# A nanobody interface on a Providencia winged helix-turn-helix protein

The target is a Providencia protein containing a winged helix-turn-helix domain, and the sequence used here may be only one domain of it. The site is mostly helical, combining a hydrophobic patch with a polar loop and a pair of tyrosines.

Target sequence: MTDLPTVQNLMDNIDYNEKESMILLSGNVVYNPLKRTLSREKNVVNLSENESCLLKLLLIKTNSKREVMYEIWEKRGTIVTESSYYKLVRQLRQSFKKVDSMKI

Starting nanobody: QVQLVESGGGLVQAEGSLRLSCLVSGDIDDDHTMGWYRQAPGKQREFVARITPFGIAVYADSVRGRFTISKDNSKKTLYLQMGSLQPEDTAVYYCRLDFDGSYWGQGTQVTVSS

Folding the sequences together gives this model.
Amino acid sequence: MTDLPTVQNLMDNIDYNEKESMILLSGNVVYNPLKRTLSREKNVVNLSENESCLLKLLLIKTNSKREVMYEIWEKRGTIVTESSYYKLVRQLRQSFKKVDSMKI
Amino acid sequence: QVQLVESGGGLVQAEGSLRLSCLVSGDIDDDHTMGWYRQAPGKQREFVARITPFGIAVYADSVRGRFTISKDNSKKTLYLQMGSLQPEDTAVYYCRLDFDGSYWGQGTQVTVSS
């Protein structure tokens, strides 16, 4: 029984037409899901469509590898292997490293 | 097979601190979300914190600012640093891993006395 504990308003407030949603993440990184960007201080990193989708999924709730693959690819009719999951995770990790040049 | 073993629970006075540890064993990489849940007697298991493979932490509102989740991939250990503990934090704390399915530890008891 897995519930979304705290970020209900982040995803339920998708009425975006006239304003941007900004989500403050740990490490003072700001995520803009509508523009698909990560920013910190003067650094801005663009995220791919899939990177942004992955980040939203993991912010909202826990997801197994199978659940991520379903939500990002299989639900949209694309059949992928686990290598796609790992490649996407590494891409997003690199995006976070780019926006935060000195984090471990 | 993947196993999770929690430790670090115990009895502590209100306003005290504890650090929980969760050792991950088995043939598994670090590209998965891990987290902590807790269950008080007679209540449903509730989310406490999780950390994504990118190092992003998400907290339940009830613990934000008091608890810190972190992971040391070299030691395959997930941590929960708990500060400013209150009697309402009394629960069994469970480690969770999202891999090819959901994995849970056996839990560690945290008891906060007034």

All structures and changes in binding described here are predicted, and none is measured. Residues are numbered sequentially along each chain, without an antibody numbering scheme.

In the starting model, the binder's CDR1 lies against target Y85 and Y86, CDR2 covers the patch around target L58, V89, L92 and F96, and CDR3 follows target T62 to K65. Every substitution is in the binder, and each mutant is compared with the parent sequence, meaning the best design up to that point.

## The polar loop and the hydrophobic patch

The first mutant is D98V/D100P, in CDR3. Binder D98 rests against target T62 and N63 and hydrogen-bonds to the N63 backbone, while D100 only grazes target S64 and K65. Looking at this pair, the predicted binding verdict is strongly unfavorable. The mutant cannot be placed reliably on the target. Valine cannot make the side-chain hydrogen bond and proline restricts the loop, so either could be responsible.

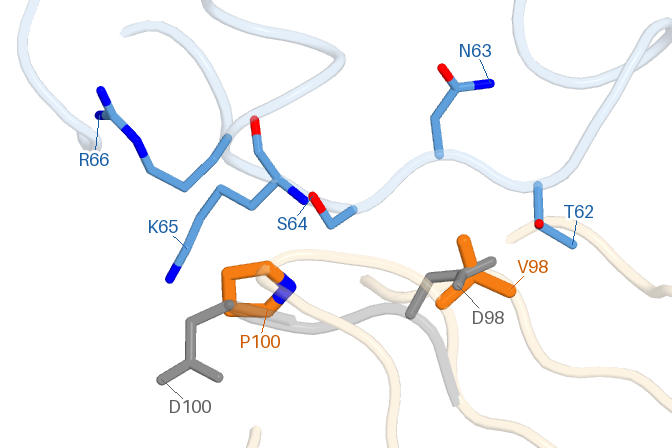
D98V/D100P laid onto the parent's pose near target T62 to R66, with old side chains in gray, new ones in orange and target residues in blue. Throughout, dashed lines are the polar contacts of just the one model drawn; the text counts only contacts that most of the models share.

R50E replaces a CDR2 arginine that hydrogen-bonds to the backbone of target L58, L59 and I60 and leans on K61. The modelled result is a large regression from the parent sequence, with no dependable pose. Arginine can donate hydrogen bonds to the backbone carbonyls exposed at the end of a helix, whereas glutamate would probably repel them.

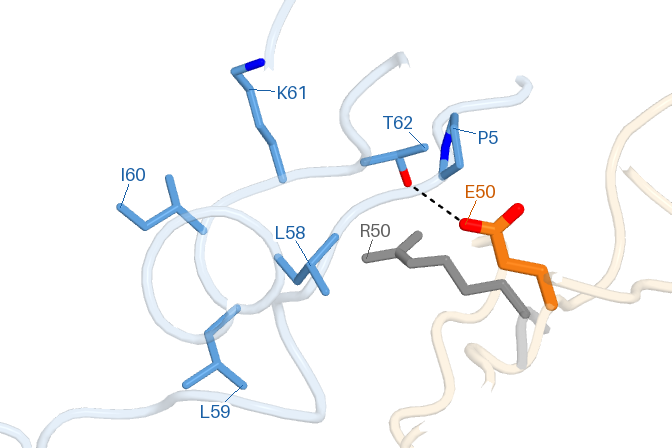
R50E beside target L58, L59, I60, K61 and T62.

F54L/F99Y changes both a CDR2 and a CDR3 phenylalanine. Binder F54 sits among target L54, L58, V89, L92, R93 and F96, and F99 pairs its backbone with that of target K65. With these substitutions, predicted binding is improved, and the mutant becomes the parent sequence. The new leucine keeps target L58, L92, R93 and F96, and the tyrosine keeps the backbone bond. Binder P53 trades target V89 for L58, and H32 loses its hydrogen bond to target Y85. Leucine may fit the patch more easily, but the gain cannot be assigned to either substitution.

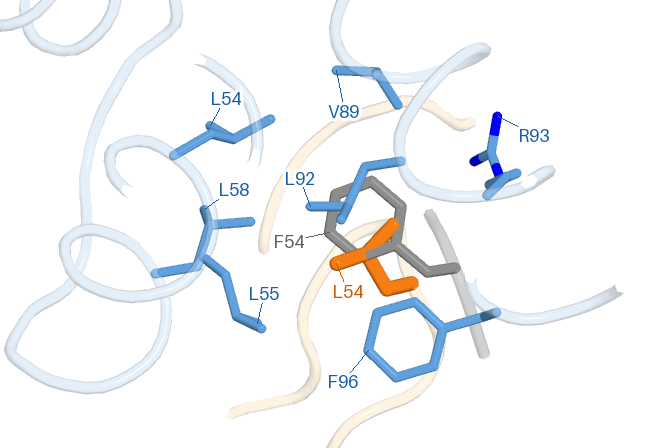
F54L among target L58, V89, L92, R93 and F96.

D98Y/D100Y puts rings in place of the CDR3 aspartates. Binder D98 now hydrogen-bonds to target T62 and touches N63, while D100 brushes target S64 and R66. In the presence of both tyrosines, computed binding appears greatly diminished. No convincing pose emerges, perhaps because the rings crowd this polar stretch.

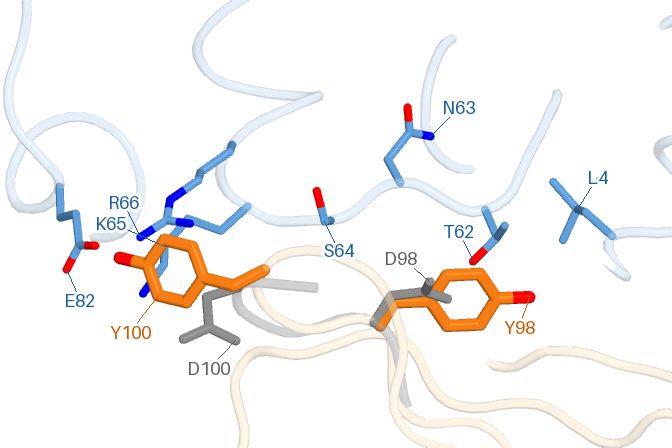
D98Y/D100Y laid onto the parent's pose near target T62 to R66.

In D29N/L54E, binder D29 starts out lying against target Y86 and hydrogen-bonding to it, and binder L54 occupies the hydrophobic patch. There is reason to expect that the pair makes binding much weaker. The model finds no settled arrangement. Burying glutamate among leucines and a phenylalanine is the likelier cost, although the loss of charge at position 29 may contribute.

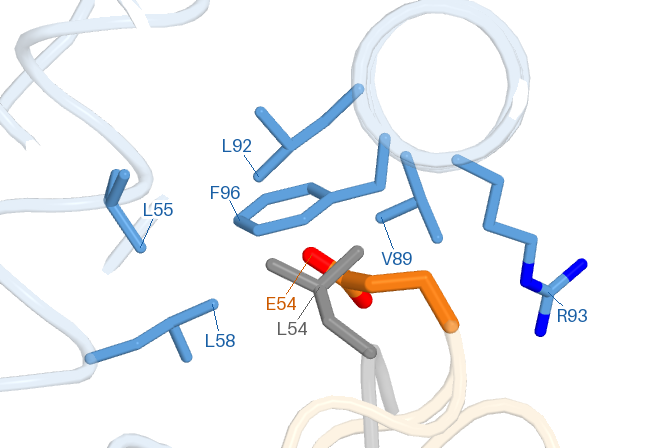
L54E among target L58, V89, L92, R93 and F96.

## The tyrosine pair and the CDR3 backbone

D31V changes a CDR1 aspartate that touches target Y86 and V89, forms a salt bridge with R93 and has a backbone hydrogen bond with Y85. The predicted verdict on binding is favorable, and V31 joins the parent sequence. The valine nestles against target Y85, Y86 and V89. Binder D30 takes over the salt bridge to target R93 and adds a backbone hydrogen bond, while V58 gains contact with target M11. The likely benefit is that a nonpolar side chain now faces a largely nonpolar surface while its neighbor supplies the charge.

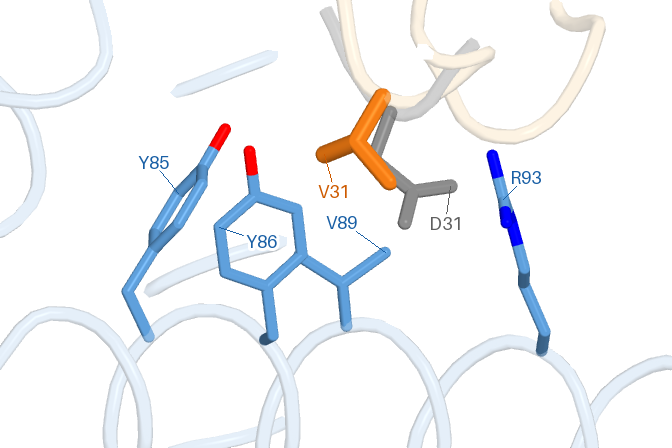
D31V with target Y85, Y86, V89 and R93.

Y99M alters a residue whose contact with target K65 runs backbone to backbone. Against the parent sequence, this is a large predicted step back. The K65 bond survives and binder V31 gains a backbone bond with target Y85, but D98 loses its hydrogen bond to target T62. The contacts explain little of the drop, though the ring may help shape CDR3.

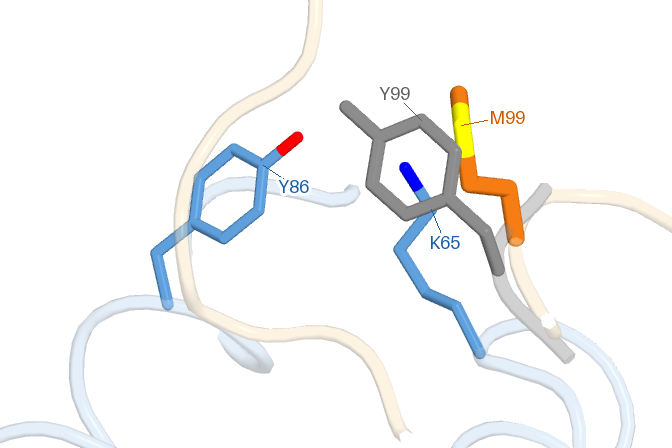
Y99M with target K65 and Y86.

D29E/G101A lengthens the aspartate bonded to target Y86 and adds a methyl group to a glycine that skims target S64. If both were made, binding would probably be severely compromised. Neither new residue holds a lasting contact with the target, although binder V31 gains the backbone bond with target Y85. Glutamate may be too long for the Y86 contact, or alanine may strain the CDR3 turn.

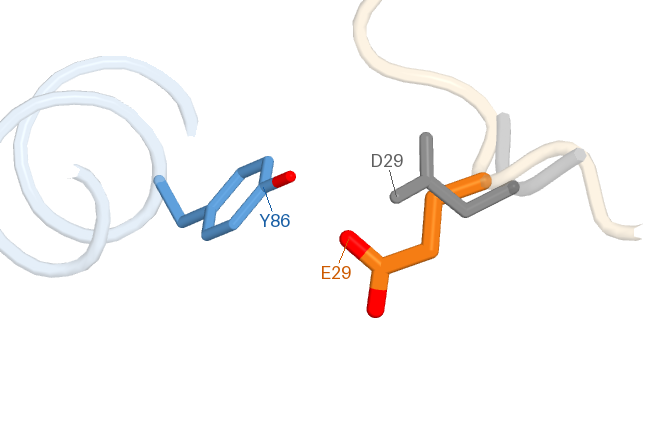
D29E beside target Y86.

## CDR2 and the surrounding helices

P53G removes a proline that rests on target L58 and hydrogen-bonds through its backbone to target R93. With glycine here, modelled binding appears sharply reduced. The R93 bond remains, but the L58 contact goes, as do the hydrogen bonds from binder R50 to target I60 and binder D98 to target T62. Glycine probably leaves a gap and loosens the loop.

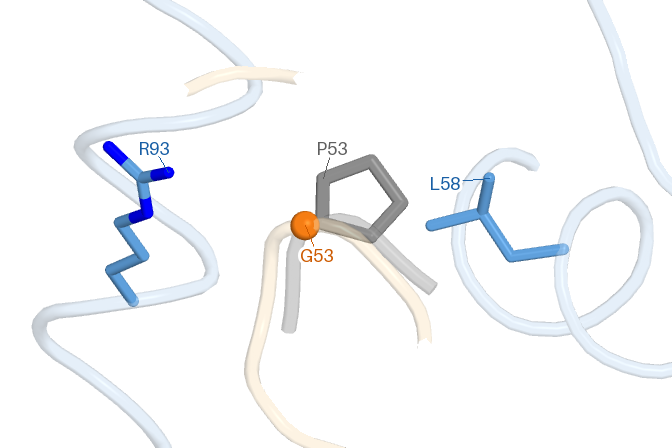
P53G with target L58 and R93.

V58Y/Y99V changes the binder valine touching target V7 and M11 along with the tyrosine paired to target K65. Much weaker binding is expected, and the complex has no trustworthy pose. A ring may be too bulky at position 58, but losing Y99, already costly in Y99M, could be enough.

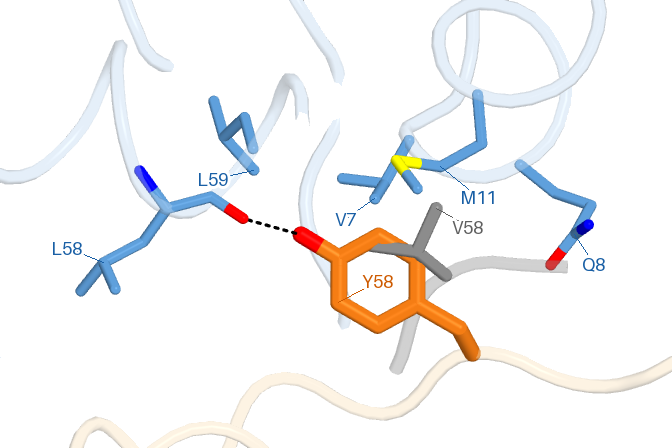
V58Y near target V7, Q8, M11, L58 and L59.

In T33A/R50Q, binder T33 has only marginal contact with target T62 and N63, whereas R50 bonds to the backbone of target L59 and I60 and lies along K61 and T62. For this pair, the computed binding verdict is heavily unfavorable. Again the binder cannot be positioned reliably. Glutamine can donate hydrogen bonds but lacks arginine's reach and charge, a plausible cause that cannot be separated from T33A.

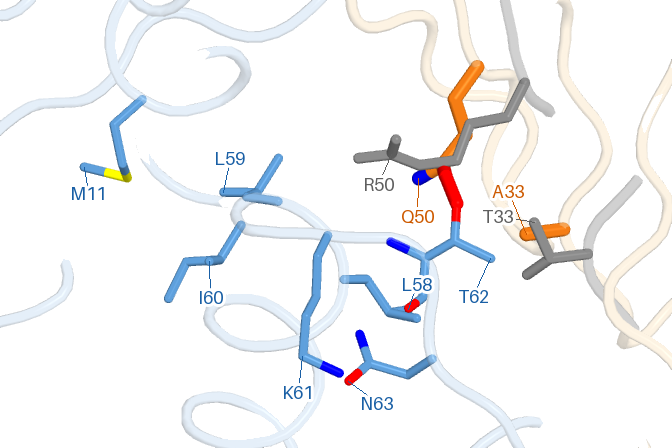
T33A/R50Q near target L58 to N63.

V58L/Y99R replaces the residues that meet target V7 and M11 and the K65 backbone, respectively. The prediction is a steep decline from the parent sequence. Both new residues keep those contacts, and backbone bonds appear from binder V31 to target Y85 and binder Y59 to target Q8. However, binder D29 no longer lies against target Y86, and R50 loses target I60 and T62. The missing ring at position 99 is again a suspect, so leucine at 58 is not judged on its own.

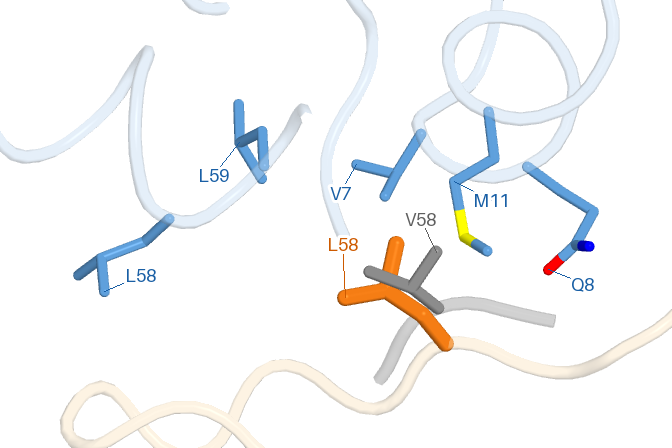
V58L near target V7, Q8, M11, L58 and L59.

## Across the interface

D98Y, on its own, replaces the aspartate that hydrogen-bonds to target T62 and sits near the like charge of target E67. If it were made, binding would probably be badly impaired. The tyrosine touches target T62 and N63 without the hydrogen bond. Binder R50 trades its bond to target I60 for one to T62, and D29 leaves target Y86, despite new CDR1 contacts with target Y85 and K65. As the earlier mutants at 98 also suggest, a small hydrogen-bond acceptor seems worth more here than relief from the nearby charge.

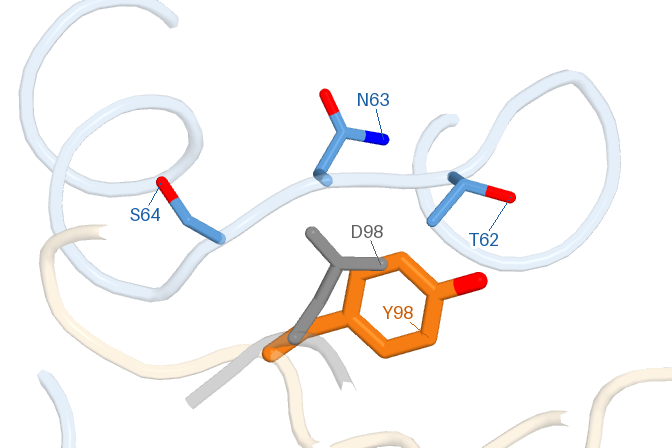
D98Y with target T62, N63 and S64.

V31Y/R50V enlarges the valine set against target Y85, Y86 and V89 and shortens the arginine bonded to target L59 and I60. In this mutant, predicted binding appears far weaker. The pose shifts: binder Y31 touches both target tyrosines but not V89, V50 has no consistent partner, and D30 loses target R93. New CDR2 contacts with target L25 and S26 evidently do not compensate. Removing the arginine may suffice to explain this, though the bulk at 31 could add to it.

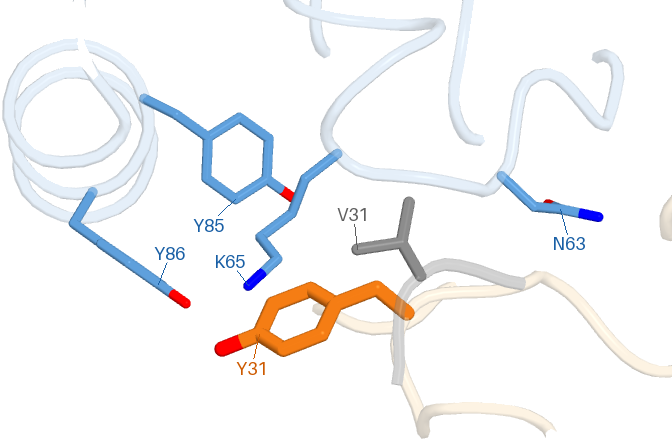
V31Y near target N63, K65, Y85 and Y86, with the parent binder laid onto the new pose.

P53L/V58I changes the proline on target L58 and the valine on target V7 and M11. There is reason to expect stronger binding, and both substitutions enter the parent sequence. Binder L53 keeps target L58 and the backbone bond to R93 while also reaching V89. Binder I58 keeps target V7 and M11 and adds L59. Both plausibly fill spare hydrophobic space, but neither is tested alone.

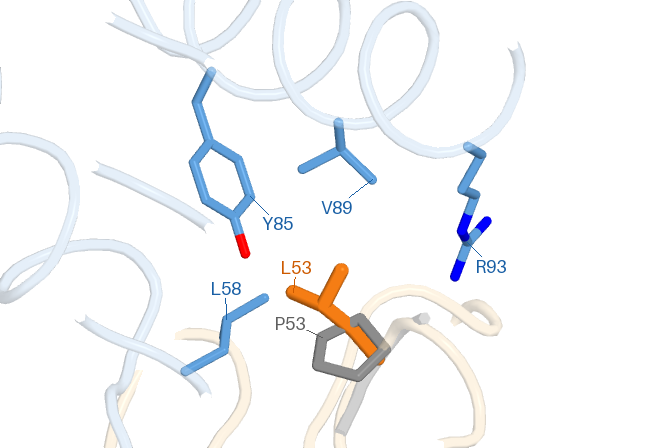
P53L with target L58, Y85, V89 and R93.

L54R/Y99L replaces the binder leucine among target L58, L92, R93 and F96, together with the tyrosine at target K65. The modelled verdict on binding is decidedly unfavorable, and no credible pose is found. Arginine would bring charge into the hydrophobic patch, next to target R93, and the ring at 99 is lost as well.

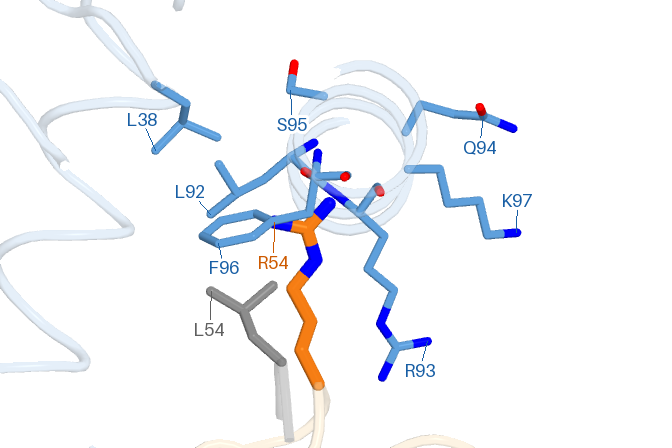
L54R laid onto the parent's pose near target L92, R93, F96 and K97.

V31I/Y99G extends the valine touching target Y85, Y86 and V89 and strips the side chain from the residue paired with target K65. The computed outcome is a regression from the parent sequence. Both new residues retain those contacts. Binder D100 gains a salt bridge with target K65, while D30 loses its bonds to target R93. The new bridge may explain why the drop is milder than in other mutants lacking a ring at 99, but the two substitutions cannot be disentangled.

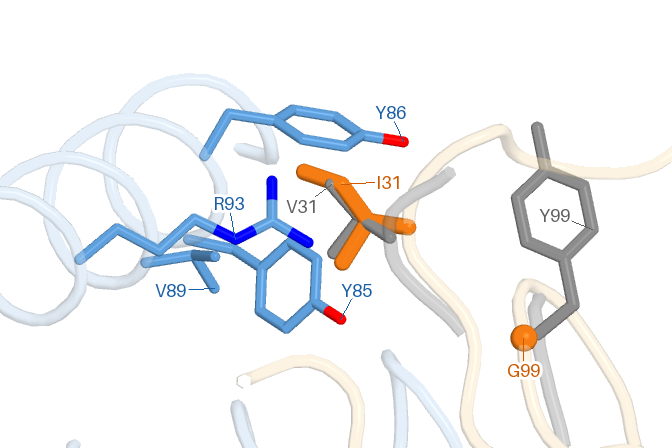
V31I/Y99G, with target Y85, Y86, V89 and R93 drawn.

L53G/Y59R changes the leucine covering target L58 and V89 and a tyrosine in glancing contact with target Q8. If this pair were made, binding would probably be greatly weakened. Binder G53 keeps only the backbone bond to target R93, R59 finds no stable partner, and binder L54 loses target F96. Together with P53G, this suggests that position 53 needs a nonpolar side chain against the patch.

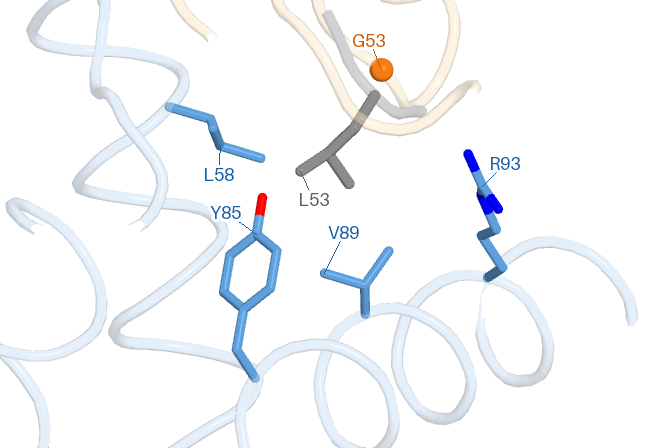
L53G with target L58, Y85, V89 and R93.

## The assembled interface

The best design is D31V/P53L/F54L/V58I/F99Y. Its predicted binding is far better than that of the starting nanobody, and its interface is modelled with confidence.

Final sequence: QVQLVESGGGLVQAEGSLRLSCLVSGDIDDVHTMGWYRQAPGKQREFVARITLLGIAIYADSVRGRFTISKDNSKKTLYLQMGSLQPEDTAVYYCRLDYDGSYWGQGTQVTVSS

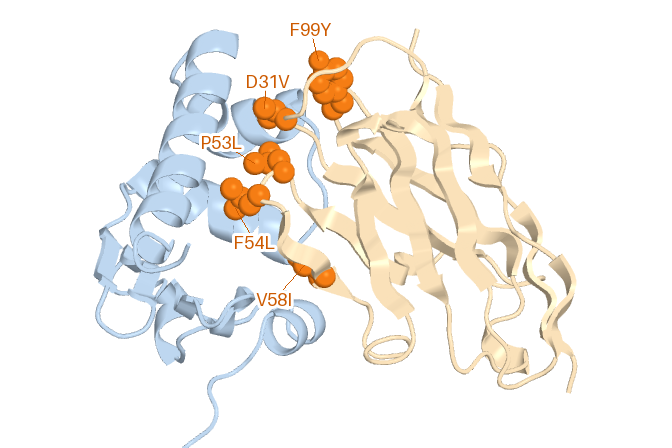
The whole final complex, with the target in pale blue, the binder in pale orange and side chains that differ from the start as orange spheres.

The predictions favor medium-sized aliphatic side chains on this target's nonpolar surfaces. Binder V31 meets target Y85, Y86 and V89, binder L53 and L54 cover target L58, V89, L92 and F96, and binder I58 meets target V7, M11 and L59. Of these choices, only V31 is supported by a single substitution.

Around that core, they favor specific polar partners: binder R50 for the backbone of target L58 and L59, D98 for target T62, D30 for target R93 and, on less direct evidence, D29 for target Y86. Position 99 binds target K65 through its backbone, yet fares best with an aromatic side chain.

The predictions argue against glycine at binder position 53, replacing R50 or D98, and losing the ring at 99. Charge at 54 and bulky rings at 31 or 58 also look unpromising, although those appear only alongside other substitutions.